Designing a nanobody against nucleoside 2-deoxyribosyltransferase

How can a binder grip a helical surface where charged, polar and greasy side chains lie side by side? Burying the greasy ones is favorable, but polar groups need new partners for the water they lose. That is the problem at this site on nucleoside 2-deoxyribosyltransferase from the Parcubacteria group.

Target: MTYDYFVASRFRNKDFILPFVKQLREKGKTVYCFLETEPSQQYVGGLDADAEESMKQFEAITDYRNDPRVREIFETDMTALHASDTLVLLLPAGRSSHVEAGVAYGLDKKLVLVGEQKETESLYLIFNEVYNTADEFFNSI

Starting nanobody: QVQLQESGGGLVQPGGSLRLSCAASGTSSTFYNLGWYRQAPGKERELVASIYITGYTKYAESVEGRFTISRDNVKNTLYLQMNSLKPEDTAMYYCRDVVRDSWGQGTQVTVSS

The two are predicted to dock like this:
């Protein structure tokens, strides 16, 4: 079974991400969430970690191109992205999630943006649907 | 629905080789992460090797250097080449579609003199 939704955001936004994912699943959708994966739980502390401290430790990895922890996170995320129908970018989001949205566009996936957009960005035209709030998104599905 | 059928198991002497195959059928869906797992009597099922859609491969420490996972996208078939087999490799070997969490029925590999 493929995933209905790939949820993209940043680790520090987990308090918004986790309820969003739960609500998708309550509506019967299959969801990939990077916070829940085995590599995230093993290498970044997963759902229970202090997000700021965990991200500081991850960001301090200098030889990331040869680090097997970084490789496994990458392969897990990329596999799930290929297997997903729709990417949802939850703002605020970081560099990794914006790269994932670009890859999803290149793979001809459906893209949804959720959250307030404060500044104009031409590349956000890749999103098929835009919602200011999670509630607006959930009312549409 | 995905269906997975393993083959290629058997009895082999220590130091010998076997090549396992897993034929994948069902829907015309892409396979994103395929893996070989094994379960010895009295043990838990463990990952042996997996191959990601990017072509990246991952191996259990106990088999690295001896086993090679590969796939044939035309035949929709996953392979496990097992060289330098040891009695400790004796197990039922299972093919798994990791994303869909689908398993084959397994093929027995027995390494004994």
């Amino acid at each position: 079974m493929t995933y209905d939704y790939f949820v993209a955001s940043r680790f520090r936004n987990k308090d918004f991400i986790l309820p969003f994912v739960k609500q998708l699943r309550e509506k019967g959708k299959t969801v990939y969430c990077f916070l829940e994966t085995e590599p995230s739980q093993q290498y970044v502390g997963g759902l229970d970690a202090d997000a700021e401290e965990s991200m500081k430790q991850f960001e301090a990895i200098t030889d990331y191109r040869n680090d097997p922890r970084v490789r496994e996170i990458f392969e897990t995320d990329m596999t799930a992205l290929h297997a997903s129908d729709t990417l949802v970018l939850l703002l605020p989001a970081g560099r990794s999630s914006h790269v994932e949205a670009g890859v999803a566009y290149g793979l001809d996936k459906k893209l949804v943006l959720v959250g307030e957009q404060k500044e104009t960005e031409s590349l956000y035209l890749i999103f098929n649907e835009v919602y200011n709030t999670a509630d607006e998104f959930f009312n549409s599905i | 629905q995905v269906q997975l059928q393993e083959s290629g198991g058997g009895l082999v002497q220590p130091g010998g080789s076997l090549r396992l195959s897993c034929a994948a059928s069902g829907t015309s869906s892409t396979f994103y992460n395929l893996g070989w797992y094994r379960q010895a009597p009295g043990k838990e099922r463990e990952l042996v090797a997996s191959i990601y859609i990017t072509g990246y491969t991952k191996y259990a420490e106990s088999v690295e250097g001896r086993f090679t996972i590969s796939r044939d996208n035309v035949k929709n078939t996953l392979y496990l080449q097992m060289n330098s087999l040891k009695p400790e490799d004796t197990a039922m070997y299972y093919c798994r579609d990791v994303v869909r969490d689908s398993w084959g029925q397994g093929t027995q590999v027995t390494v004994s003199s």

All structures and outcomes here are computed, and none has been tested experimentally. Residues are numbered sequentially along each chain, without an antibody scheme. Each candidate makes replacements in the nanobody's binding loops (CDRs) and is compared with the best design so far.

1. Q: The starting nanobody has no reliable placement on the target, so its contacts are unknown. What do I53F and Y56W in CDR2 do, together with V99L in CDR3? A: Predicted affinity increases, and all three are kept. Phe53 lies against target Thr79 and His82, Trp56 against target Arg71, Glu72 and Glu75, and Leu99 against target Thr2 and Thr79. Larger nonpolar surfaces probably help, though no single replacement can be credited.

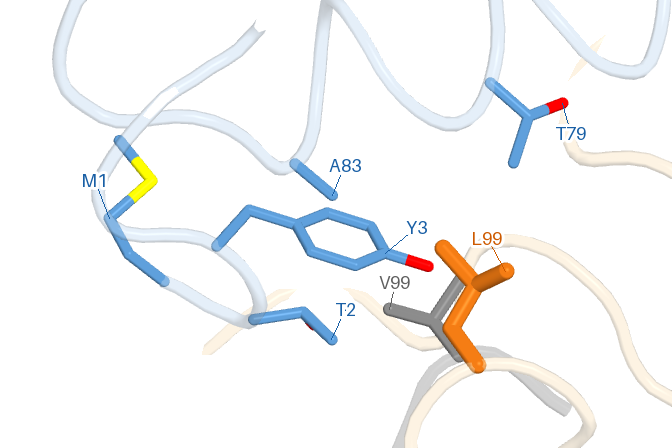
V99L, with the old side chain gray, the new one orange, and target Met1, Thr2, Tyr3, Thr79 and Ala83 blue. Each close-up shows one of several predicted models, with close polar atoms joined by dashes; some don't hold up in repeat predictions, and the text doesn't count them.

2. Q: With Phe53 and Trp56 on the target helix and Leu99 touching target Thr2 and Thr79, what follows from F53Q, W56F and L99H? A: This candidate is expected to be a much weaker binder. It cannot be placed reliably, perhaps because polar side chains and a smaller ring offer less greasy surface.

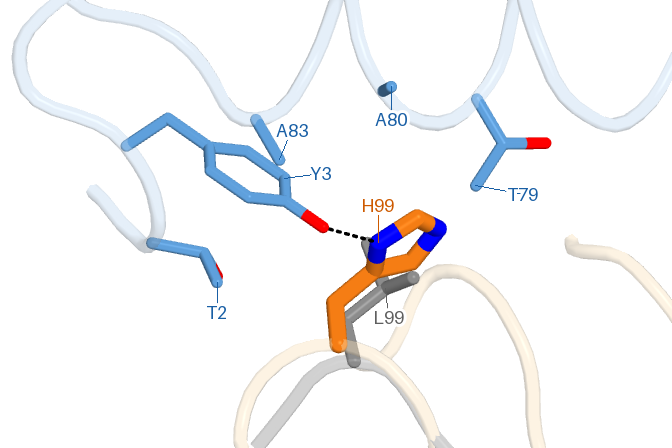
L99H beside target Thr2, Tyr3, Thr79 and Ala83.

3. Q: Suppose Leu99 stays, while F53N and W56K replace the rings covering target Thr79, His82, Arg71, Glu72 and Glu75? A: Predicted affinity decreases sharply, and no dependable binding position emerges. Lysine could in principle pair with the glutamates, but that apparently cannot make up for losing both rings.

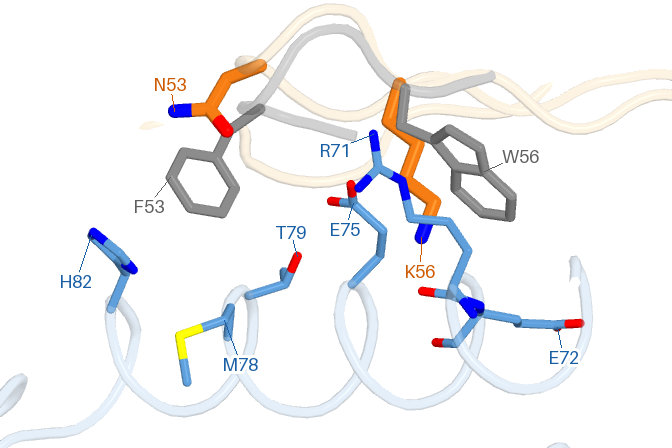
W56K and F53N laid onto the earlier design's pose, with target Arg71, Glu72, Glu75, Thr79 and His82.

4. Q: Thr54 in CDR2 touches target Glu75 and hydrogen bonds to it. How does T54Y fare? A: Predicted affinity increases greatly, and the replacement is kept. Tyr54 reaches target Phe74, Met78 and His82, hydrogen bonding to the histidine. Binder Tyr52 gains contact with target Thr76, and the Phe53 backbone bonds to target Thr79. Meanwhile, binder Tyr32 and Leu99 leave that threonine, and Tyr32 loses its bond to the target's His82 backbone. Covering a greasy patch while satisfying a polar neighbor plausibly outweighs these losses.

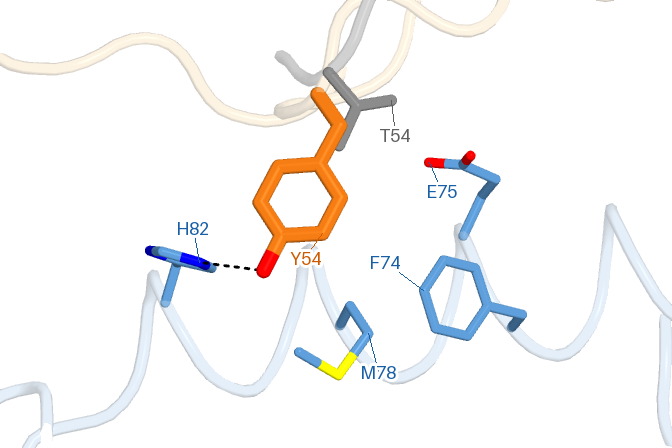
T54Y with target Phe74, Glu75, Met78 and His82.

5. Q: Tyr32 in CDR1 rests on target His82 and Ala83, and Phe53 on target Thr79 and His82. What about Y32W with F53H? A: The pair is far inferior by the score, and its placement is uncertain. Tryptophan may be too bulky or histidine too polar; this candidate cannot separate the two.

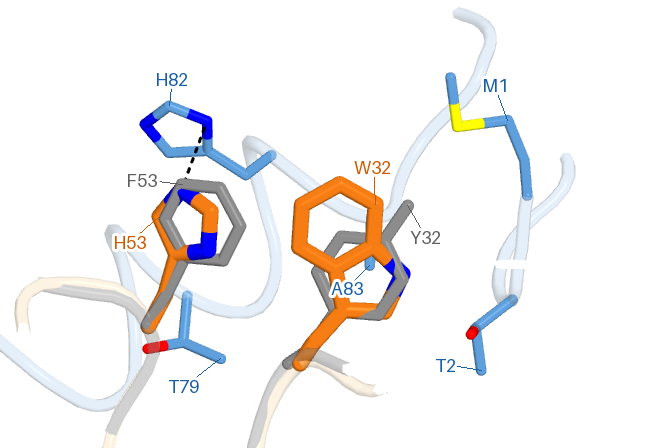
Y32W and F53H near target Thr2, Thr79, His82 and Ala83.

6. Q: Lys58 in CDR2 forms a salt bridge with target Glu72. What does K58P do? A: A much weaker binder is expected, with no trustworthy arrangement of the complex. Proline removes the positive charge and also constrains the backbone, so either effect could be responsible.

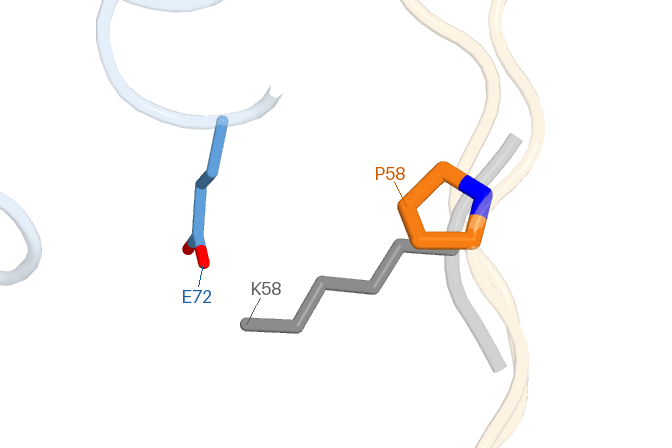
K58P next to target Glu72.

7. Q: Tyr32 touches target His82 and Ala83, Tyr54 covers the patch around target Met78, and Lys58 pairs with target Glu72. How do Y32M, Y54G and K58D fare together? A: Predicted affinity decreases steeply, and the nanobody has no convincing position. Likely contributors are the loss of two rings and repulsion between aspartate and the target's glutamate.

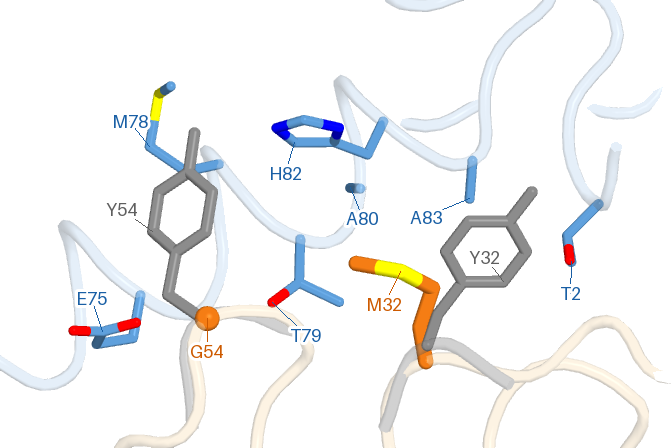
Y54G and Y32M laid onto the earlier design's pose, with target Glu75, Met78, His82 and Ala83.

8. Q: Phe53 and Tyr54 both meet target His82, while Leu99 touches target Thr2. What comes of F53I, Y54S and L99V? A: By the score, this candidate is far inferior. Ile53 still touches target Thr79 and His82 but lacks the backbone hydrogen bond, Ser54 bonds to target Glu75, and Val99 shifts to target Tyr3. Uncovering the greasy patch is probably part of the cost.

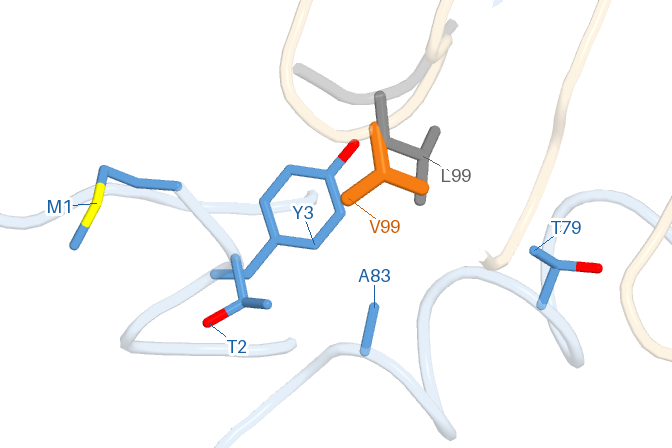
L99V among target Met1, Thr2, Tyr3, Thr79 and Ala83.

9. Q: Asn33 in CDR1 only grazes target Thr79. What is the effect of N33M? A: The candidate is expected to be a stronger binder and becomes the best design so far. Met33 also just brushes that threonine, so the contacts do not explain the gain.

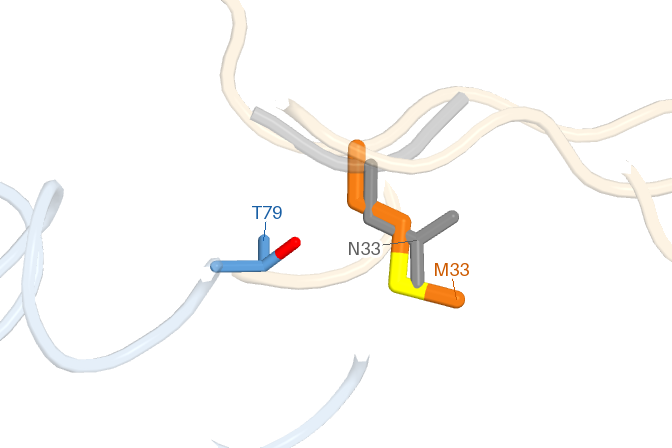
N33M near target Thr79.

10. Q: Phe53 sits against target Thr79 and His82, its backbone bonded to the threonine. How does F53W compare? A: Predicted affinity decreases greatly, although Trp53 retains those contacts and adds a hydrogen bond to target His82. The contacts give no explanation, though the larger ring might strain the fit.

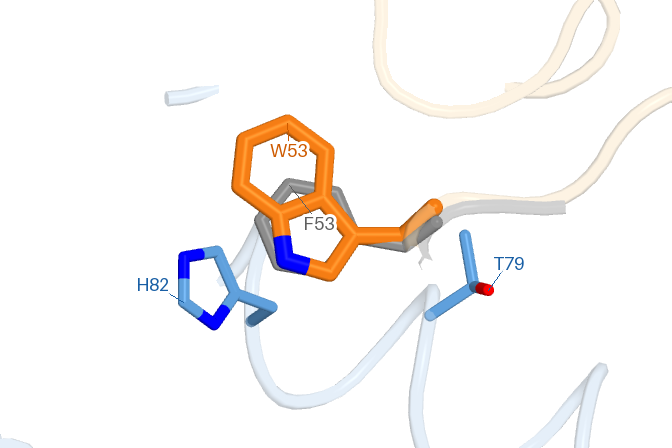
F53W with target Thr79 and His82.

11. Q: Tyr52 in CDR2 leans on target Glu75 and Thr76. What happens when Y52F removes its hydroxyl? A: Predicted affinity is essentially unchanged, and tyrosine stays. Phe52 touches the same residues, suggesting that the ring does the work here.

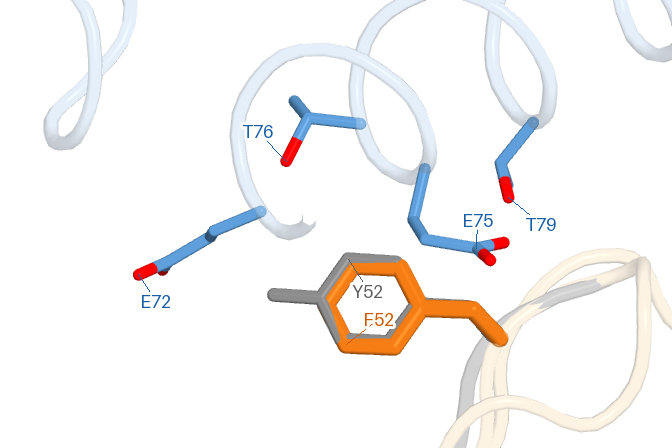
Y52F beside target Glu72, Glu75, Thr76 and Thr79.

12. Q: Tyr54 covers target Phe74, Met78 and His82, Trp56 spans target Arg71, Glu72 and Glu75, and Leu99 meets target Thr2. What if Y54T, W56Y and L99V restore the starting residues? A: The result is expected to bind much more weakly. Tyr56 keeps the same partners, but Thr54 returns to target Glu75, Val99 moves to target Tyr3 and Ala83, and binder Phe53 loses its backbone bond. Candidate 4 suggests that losing Tyr54 contributes.

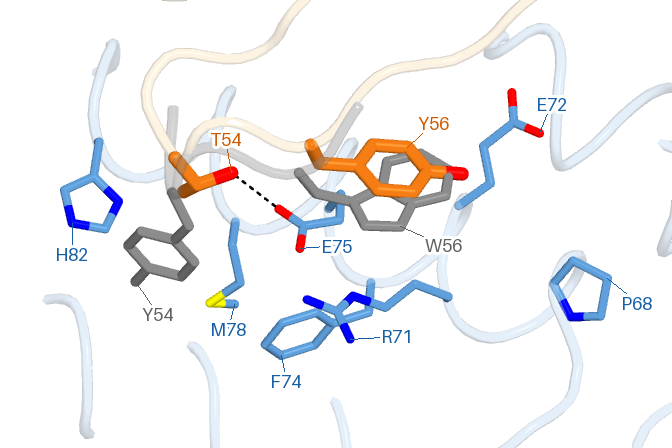
W56Y and Y54T with target Arg71, Glu72, Phe74, Glu75, Met78 and His82.

13. Q: Tyr54 hydrogen bonds to target His82 while touching it and target Phe74 and Met78. What happens when Y54F removes its hydroxyl? A: Predicted affinity decreases sharply. Phe54 touches only the histidine and makes no hydrogen bond. The hydroxyl therefore seems to anchor the ring over the greasy patch.

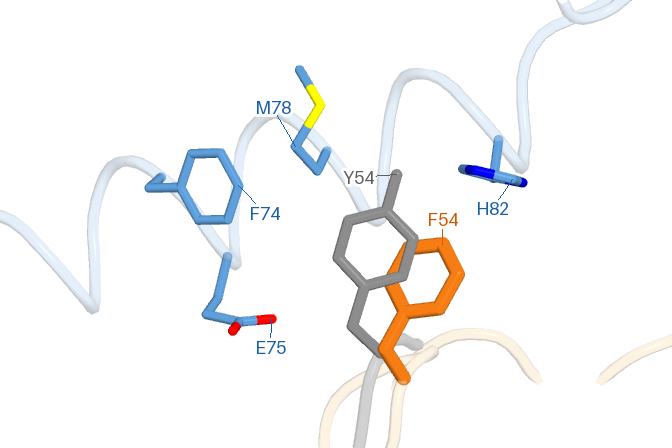
Y54F with target Phe74, Glu75, Met78 and His82.

14. Q: Phe53 and Tyr54 share target His82, and Leu99 contacts target Thr2. Where do F53M, Y54L and L99Y lead? A: The combination is far inferior by the score and yields no reliable complex. Greasy side chains may be poor substitutes for flat rings, or Tyr99 may crowd its surroundings.

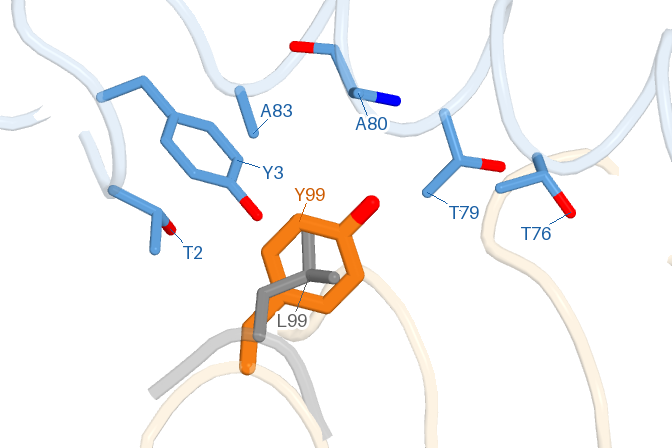
L99Y near target Thr2, Tyr3, Thr76, Thr79 and Ala83.

15. Q: Ser28 and Ser29 in CDR1 have no lasting contact with the target. What do S28G and S29V bring? A: The candidate is superior by the score, and both replacements are kept. Neither new residue steadily touches the target, so contacts cannot explain this; a change in loop shape is one possibility.

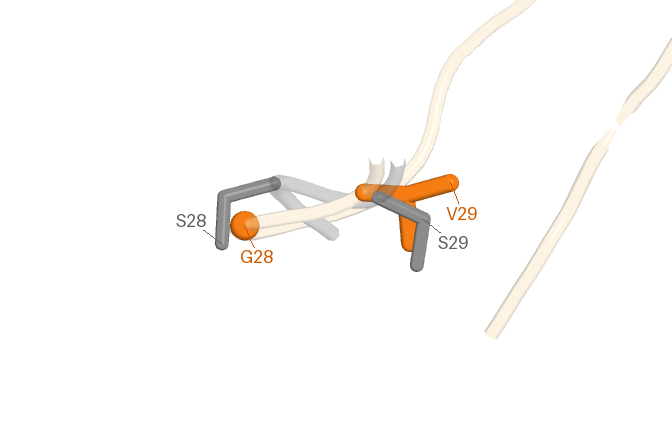
S28G and S29V, with no target residue close enough to draw.

The best design overall is candidate 15, which carries S28G, S29V, N33M, I53F, T54Y, Y56W and V99L. It is expected to be a much stronger binder than the start, and its interface is predicted with confidence.

Final nanobody: QVQLQESGGGLVQPGGSLRLSCAASGTGVTFYMLGWYRQAPGKERELVASIYFYGWTKYAESVEGRFTISRDNVKNTLYLQMNSLKPEDTAMYYCRDVLRDSWGQGTQVTVSS

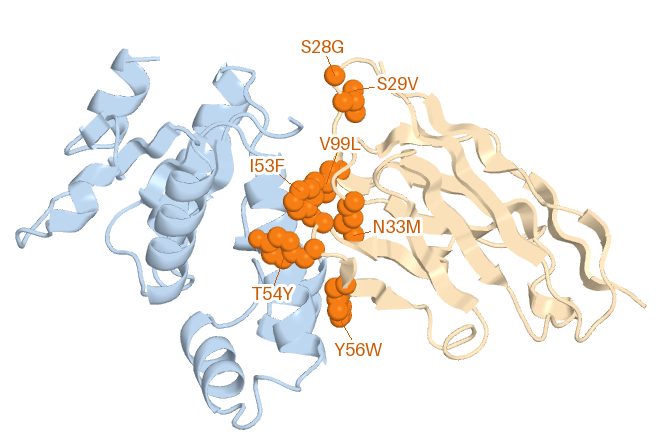
The final complex, with the target pale blue, the binder pale orange, and side chains that differ from the start as orange spheres.

Against this target, the predictions favor an aromatic CDR2 laid along the helix. Position 54 needs tyrosine's ring and hydroxyl to engage target Phe74, Met78 and His82. Phenylalanine suits position 53, over target Thr79 and His82, while either tyrosine or phenylalanine serves at 52. Trp56 covers the target's charged stretch, and Lys58 supplies a positive partner for target Glu72. At the edge, Tyr32 meets target His82 and Ala83, while binder Leu99 and Arg100 touch target Thr2. Preferences at 32, 56 and 99 are less certain, because those positions never change alone. Met33 and the Gly28 and Val29 pair in the binder are also favored, despite little or no contact.

The predictions argue against tryptophan at 53, proline at 58, removing the hydroxyl at 54, and combinations that trade the central rings for small, polar or aliphatic side chains.